Mutations in a minibinder against a bacterial DUF5675 protein

The target was a bacterial DUF5675 domain-containing protein with this sequence: MVKKSSNSNVIIRLVRKWQTNNSTIGEFTIDGSDIKGYMLEEKGPDTTLSGIERRIPIGTYNLVWHYGSKFKGVLKVYNNQVSQDRAILIHAGNTALQTEGCILPGSIRDKDFVGDSRKKLKEIINYVKEKGIEGAKLIITENYE

The starting design was a 63-residue minibinder with this sequence: NMEEKLEAAKKALEAMSFEEIDELNDAFFRYFERFGADLDNELPDEIWELVAEEKLKRLRERQ

In silico complex, binder last:
């Protein structure tokens, strides 16, 4: 018997904290859990446009499952300003060259680098599967050092 | 066993050039890009993390 009658939506909070000419790295948490770490994105400035290899704007995003020819079973990020067609995903990788415009989680951070990305990604995905993706959000803010 | 394989992999990585480490990191990225997050690849997952760790170590040394 599964008892999930009273669910709070999954909320992932990303606070951008470090930026260079090559990348943006922030700290993330997931509300109501002990899950935390880092996320690496493209360099700024923010853009809503596809194909420019820049980070998405600060704001609130919806999450849906993505099962493409590349990156199966990962989260896709979108809202009214950033279309699903831009295919902003949360997937594994270490550097901005591997982002292709996407968001890379990790438990280790250094300049332009996140480590333990595959393990952290699985932790996030498993939590979202366990809690359910309906109503799940990614909230991006910034507080640079 | 898993620990023996990981230790052997770590020693092999330490003997490689930075260019080889960088190429191997990219190869693992492309492998998992194709097979997705749900694939249970315990040994390949652990080896990719070792490759990434060695790459980071080398990047720090080149400062």
């Amino acid at each position: 018997m599964v008892k999930k009658s009273s669910n709070s939506n999954v909320i992932i909070r990303l606070v951008r904290k470090w930026q260079t000419n090559n990348s943006t790295i922030g700290e993330f948490t997931i509300d109501g859990s002990d899950i935390k770490g880092y996320m690496l994105e493209e360099k700024g400035p923010d853009t809503t446009l596809s194909g420019i290899e820049r980070r998405i704007p600060i704001g609130t995003y919806n999450l849906v499952w993505h099962y493409g020819s590349k990156f199966k079973g990962v989260l896709k990020v979108y809202n009214n300003q950033v279309s699903q067609d831009r295919a902003i995903l949360i997937h594994a990788g270490n550097t901005a060259l591997q982002t292709e415009g996407c968001i890379l989680p990790g438990s280790i951070r250094d300049k332009d680098f996140v480590g333990d990305s595959r393990k952290k990604l699985k932790e996030i995905i498993n939590y979202v599967k366990e809690k359910g993706i309906e109503g799940a959000k990614l909230i991006i803010t910034e507080n640079y050092e | 066993n898993m620990e023996e394989k990981l230790e052997a992999a770590k020693k092999a990585l330490e003997a490689m050039s930075f260019e080889e480490i960088d190429e191997l990191n990219d190869a693992f990225f492309r492998y998992f890009e194709r097979f997705g997050a749900d694939l249970d690849n315990e040994l390949p997952d652990e080896i990719w993390e070792l490759v990434a760790e060695e790459k980071l170590k080398r990047l720090r040394e080149r400062q």

All structures and binding outcomes described here came from computational prediction, and none was measured by experiment.

The site on the target included loops bearing Lys70, Phe71, His91 to Asn94, Glu100 and Asp116, helical segments bearing Gln98, Arg118 and Lys122, and a strand bearing Asp110 and Phe113. The binder's second helix lay against the target's Lys70, Phe71, Asn94 and Gln98, while its third helix ran from the region of Arg118 to the strand. Each candidate was made from the best design so far, called the reference, and compared with it. The starting design was the first reference.

1. Mutating lysine 55 to tyrosine, in the binder's third helix, was predicted to destabilize the complex. The lysine had only grazed the target's Thr95, whereas the tyrosine packed against both Thr95 and Phe113. Elsewhere, however, the binder's loop lost the backbone hydrogen bonds from Ala37 to target Lys72 and from Leu39 to target Arg118, along with the salt bridge from Asp38 to target Lys129. The bulky ring may have shifted the binder, gaining local packing at a greater cost farther away. The mutation was not kept.

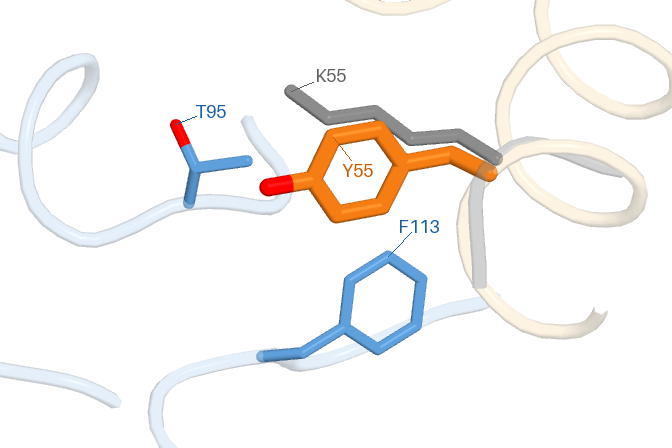
Lysine 55 to tyrosine beside target Thr95 and Phe113, with the old side chain in gray, the new one in orange and target residues in blue. Dashes in these pictures mark polar contacts in a single prediction; a bond that most other predictions lack is treated as absent in the text.

2. Changing phenylalanine 29 to histidine, in the second helix, was predicted to be strongly deleterious. Phe29 had packed against the target's Phe71, His91 and Gln98, and with histidine the binder could not be placed reliably on the target. Histidine is also aromatic, but it is smaller and more polar, which suggested that this spot needed a larger, nonpolar surface. Phenylalanine stayed.

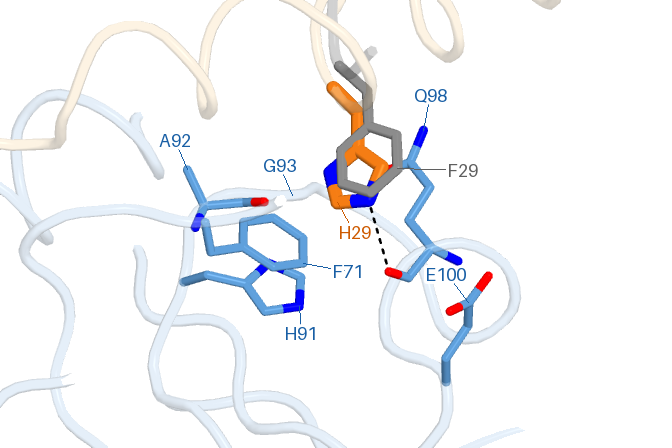
Phenylalanine 29 to histidine among target Phe71, His91, Ala92, Gly93, Gln98 and Glu100.

3. Glutamate 33 to lysine, one turn along the same helix, was predicted to be harmful. Glu33 had packed on the target's Lys70 and Phe71, formed a salt bridge with Lys70 and shared a backbone hydrogen bond with Phe71, although it lay near the like charge of target Glu100. Lysine paired with Glu100 and still touched Phe71, but the other interactions disappeared, as did the packing of binder Phe29 on Phe71. Relieving the apparent repulsion did not seem to repay these losses, and the reference stood.

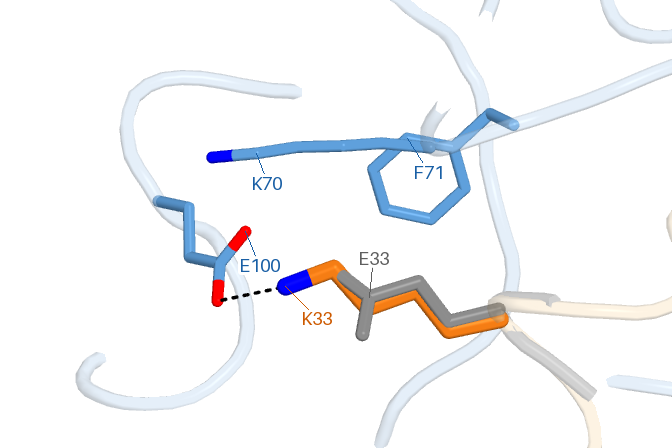
Glutamate 33 to lysine with target Lys70, Phe71 and Glu100.

4. Mutating glutamine 63 to arginine, at the binder's C terminus, was predicted to stabilize the complex. The glutamine had made no lasting contact, while the arginine formed a salt bridge with the target's Asp110, already the partner of binder Arg60. A long, positively charged side chain probably suited this acidic spot, and at the end of the chain it had little to disturb. This candidate became the reference.

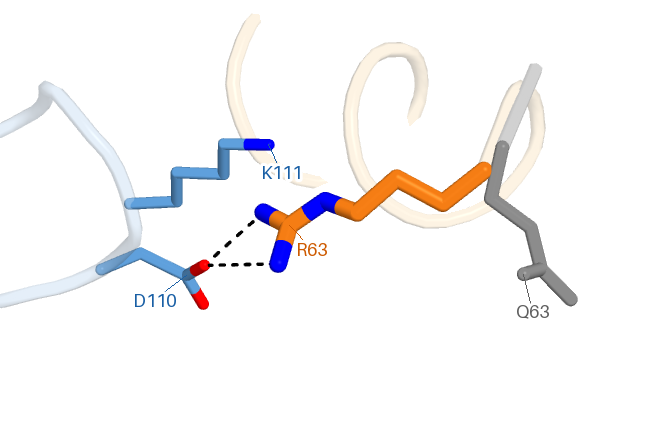
Glutamine 63 to arginine near target Asp110 and Lys111.

5. Replacing glutamate 33 with arginine was predicted to be deleterious. Like lysine, arginine packed on the target's Phe71 and formed a salt bridge with Glu100, but it gave up the contacts with Lys70 and the backbone hydrogen bond to Phe71. The two acid-base pairings were apparently not interchangeable, perhaps because the one with Lys70 also held the backbones in register. Glutamate was retained.

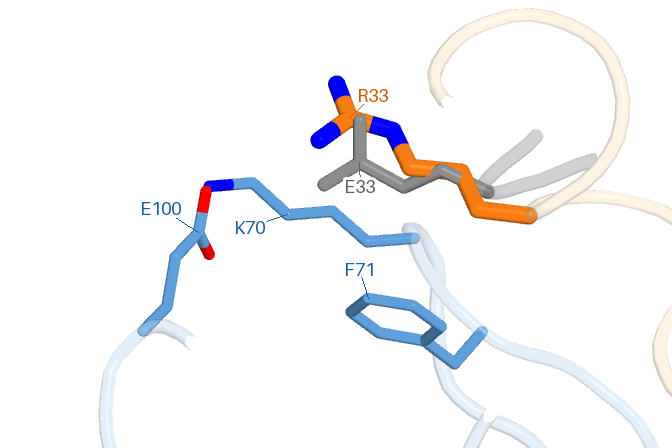
Glutamate 33 to arginine with target Lys70, Phe71 and Glu100.

6. Glutamate 46 to glutamine, in the third helix, was predicted to be neutral. In the reference, Glu46 formed a salt bridge with the target's Lys119, and the uncharged glutamine found no consistent partner. This pair therefore seemed to contribute little, as is common for salt bridges that must compete with water. The mutation was not carried forward.

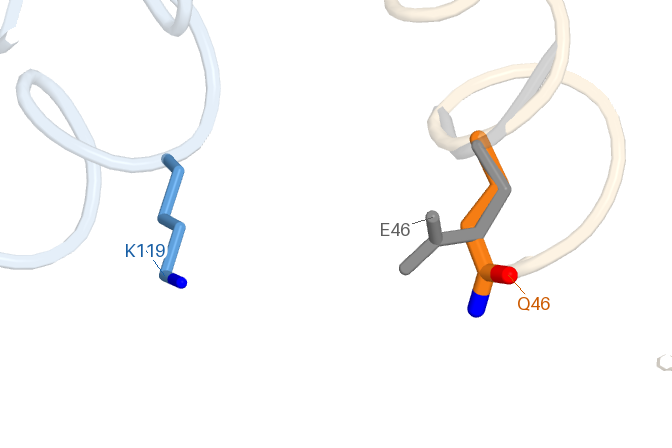
Glutamate 46 to glutamine beside target Lys119.

7. Changing leucine 59 to arginine, late in the third helix, was predicted to destabilize the complex severely. Leu59 had packed against the target's Phe113, and the candidate gave no trustworthy bound arrangement. Although target Asp110 was nearby, a long charged side chain was probably a poor replacement for a compact hydrocarbon next to the aromatic ring. The reference was unchanged.

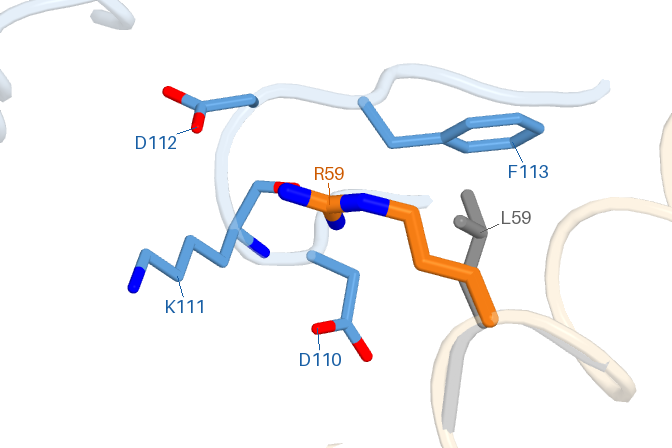
Leucine 59 to arginine, overlaid on the reference pose, with target Asp110, Lys111, Asp112 and Phe113.

8. Asparagine 25 to glutamine, in the second helix, was predicted to be very harmful. Asn25 had formed hydrogen bonds with the target's Asn94 and Gln98, and after the mutation the binder's position became uncertain. Glutamine carries the same amide on a side chain one methylene longer, so the likely explanation was a strict requirement for reach. Asparagine was kept.

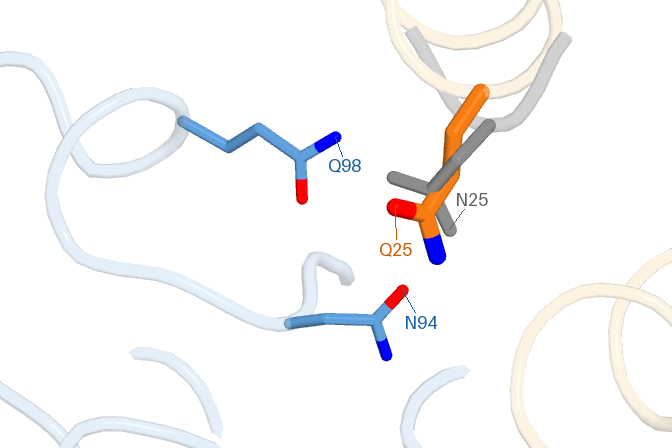
Asparagine 25 to glutamine, overlaid on the reference pose, with target Asn94 and Gln98.

9. Mutating leucine 59 to isoleucine was predicted to be harmless, though it offered no gain. Isoleucine only brushed the target's Phe113, and the backbone of binder Gly36 lost its hydrogen bond to target Arg118. Taken with the arginine result, this suggested that a nonpolar side chain of similar size mattered more than exact packing. Leucine remained in the reference.

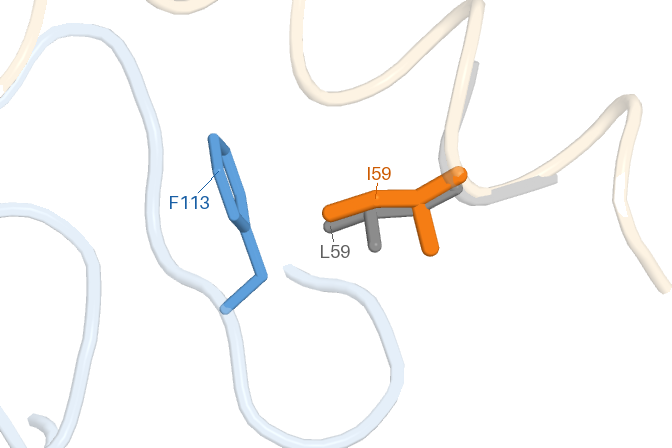
Leucine 59 to isoleucine beside target Phe113.

10. Glutamate 33 to lysine, now in the design carrying Arg63, was again predicted to be deleterious. The lysine packed on the target's Lys70 and Phe71 and paired with Glu100, but it now faced Lys70 as a like charge. The backbone hydrogen bond to Phe71 was lost, as was the packing of binder Phe29 on that ring. Keeping contact with Lys70 was apparently insufficient without the opposite charge, and the candidate was set aside.

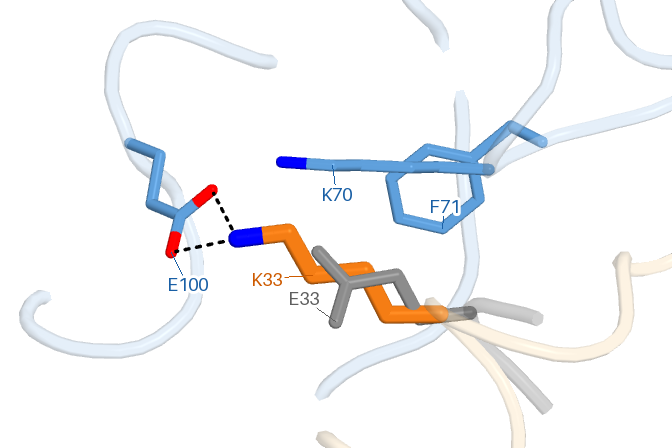
Glutamate 33 to lysine with target Lys70, Phe71 and Glu100.

11. Changing glutamate 33 to tyrosine was predicted to destabilize the complex. The tyrosine packed on the target's Phe71, but it formed no salt bridge and preserved neither the packing on Lys70 nor the backbone hydrogen bond. Contact between aromatic residues seemed unable to replace the polar interactions of glutamate, which was retained.

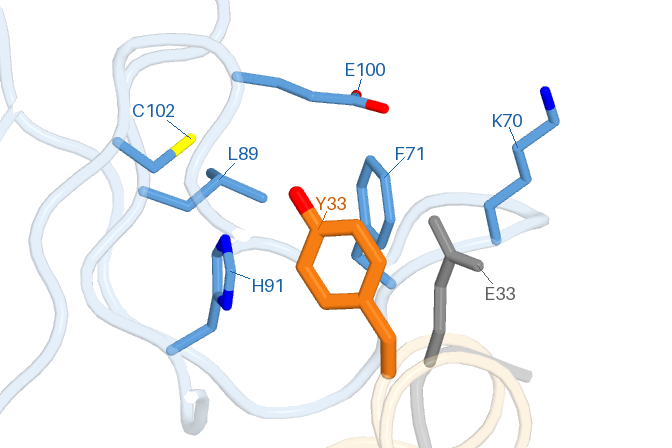
Glutamate 33 to tyrosine among target Lys70, Phe71, Leu89, His91, Glu100 and Cys102.

12. Aspartate 26 to proline, in the second helix, was predicted to be strongly deleterious. Asp26 had made only marginal contact with the target's Gln98, yet no reliable complex emerged for the candidate. Proline lacks a backbone amide hydrogen and tends to kink helices, so it may have distorted the segment carrying binder Asn25 and Phe29. The mutation was dropped.

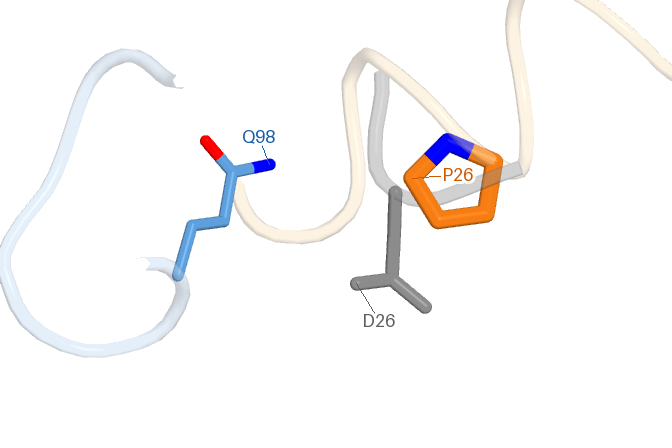
Aspartate 26 to proline, overlaid on the reference pose, beside target Gln98.

13. Two mutations made together, aspartate 26 to glutamine and lysine 55 to leucine, were predicted to be beneficial. Gln26 formed a hydrogen bond with the target's Gln98, which the shorter aspartate had scarcely reached. Lys55 packed on target Phe113 in this reference, and leucine kept that contact without the charge or the bulk of tyrosine. Binder Trp48 also gained a hydrogen bond to target Asn94. Both mutations made chemical sense, but neither was tried alone, so the gain could not be assigned to either. The double mutant became the reference.

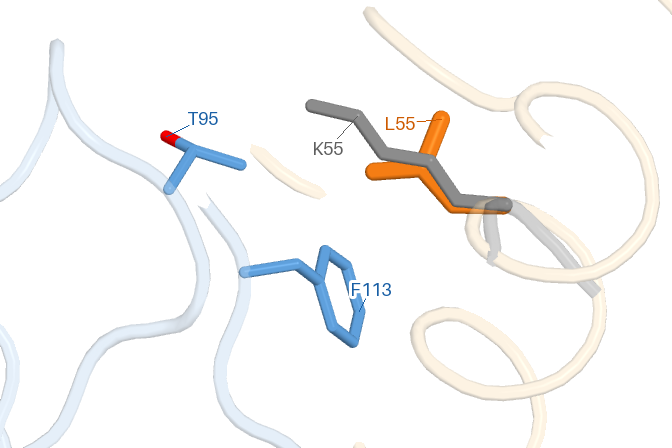
Lysine 55 to leucine with target Thr95 and Phe113.

14. Glutamate 33 to arginine, made in this new reference, was predicted to be harmful. Arginine packed on both Lys70 and Phe71 of the target and paired with Glu100. Once more the salt bridge to Lys70 and the backbone hydrogen bond to Phe71 were missing, which strengthened the inference that these mattered more than packing. The reference stood.

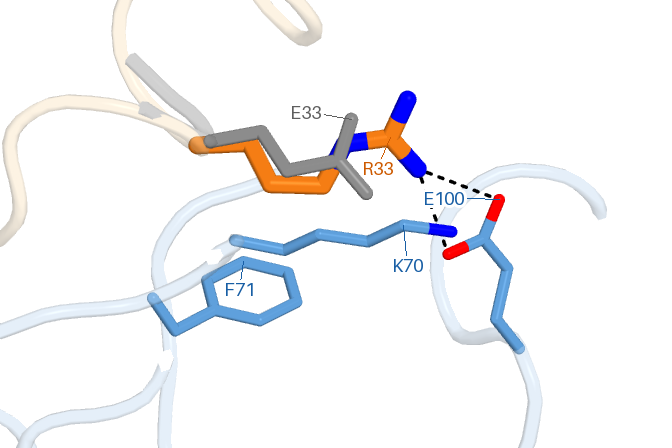
Glutamate 33 to arginine with target Lys70, Phe71 and Glu100.

15. Mutating glutamate 33 to leucine was predicted to destabilize the complex greatly. Leucine kept only the packing on the target's Phe71, while binder Phe29 lost contact with that ring and packed on target Gly93. A purely nonpolar residue probably suited the space between Lys70 and Glu100 poorly, although the contacts did not fully explain why it fared so much worse than other replacements. Glutamate stayed.

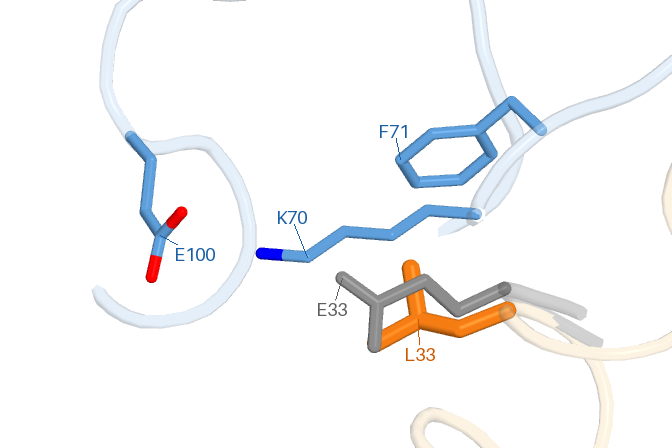
Glutamate 33 to leucine with target Lys70, Phe71 and Glu100.

16. Glutamate 49 to aspartate, in the third helix, was predicted to be helpful. Glu49 had formed hydrogen bonds with the backbone of the target's Asp116 and Arg118. Aspartate bonded instead to the backbone of Ser117, Arg118 and Lys119 and added packing on Arg118, while binder Asp45 gained packing on target Arg118 and Lys122. The start of a helix exposes backbone amides that attract a carboxylate, and the shorter side chain probably capped this target helix more snugly. It still packed on Asp116 and lay near that residue's like charge. The mutation was kept.

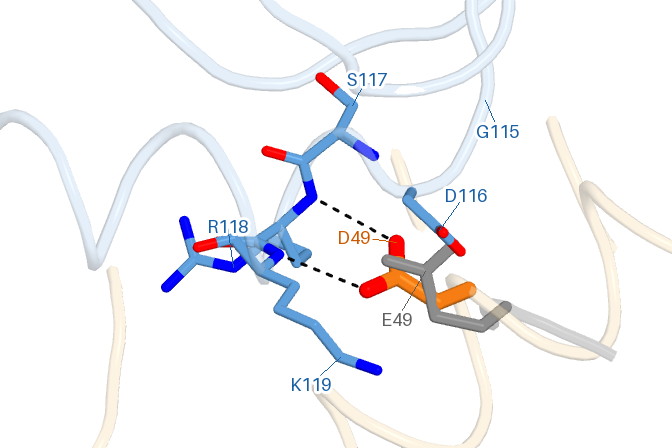
Glutamate 49 to aspartate with target Gly115, Asp116, Ser117, Arg118 and Lys119.

The best design carried Gln26, Asp49, Leu55 and Arg63. Its interface was modelled with confidence, and it was predicted to bind far better than the starting design. Its sequence was: NMEEKLEAAKKALEAMSFEEIDELNQAFFRYFERFGADLDNELPDEIWDLVAEELLKRLRERR

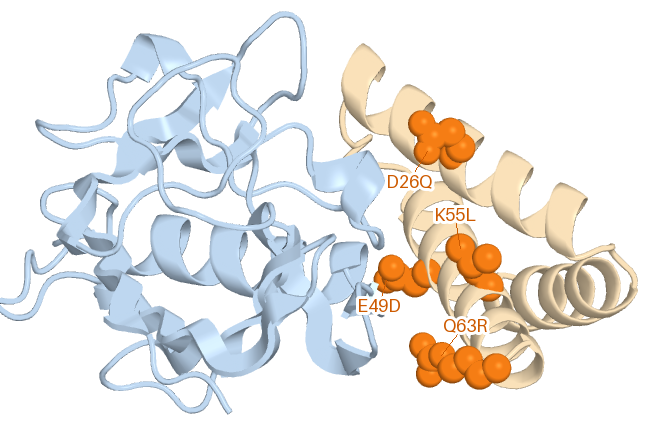
The final complex, with the target in pale blue, the binder in pale orange and side chains that differ from the starting design as orange spheres.

Along the binder's second helix, the predictions favored a short amide at position 25 for the target's Asn94 and Gln98, a nonpolar aromatic ring at 29 against Phe71 and His91, and glutamate at 33 for Lys70. Along the third helix, they favored aspartate at 49 against the target backbone from Ser117 to Lys119, aliphatic residues at 56 and 59 against Phe113, and arginines at 60 and terminal position 63 for Asp110. Gln26 and Leu55 were supported only as a pair. Binder Phe32, Asp45 and Trp48 gathered around target Arg118, and Glu42 and Asp45 paired with Lys122, but these positions, like 56 and 60, were never varied. The charge at 46 appeared dispensable. The predictions argued against lengthening the amide at 25 and against proline at 26, histidine at 29, tyrosine at 55, arginine at 59, and any of the basic, aromatic or aliphatic replacements tried at 33.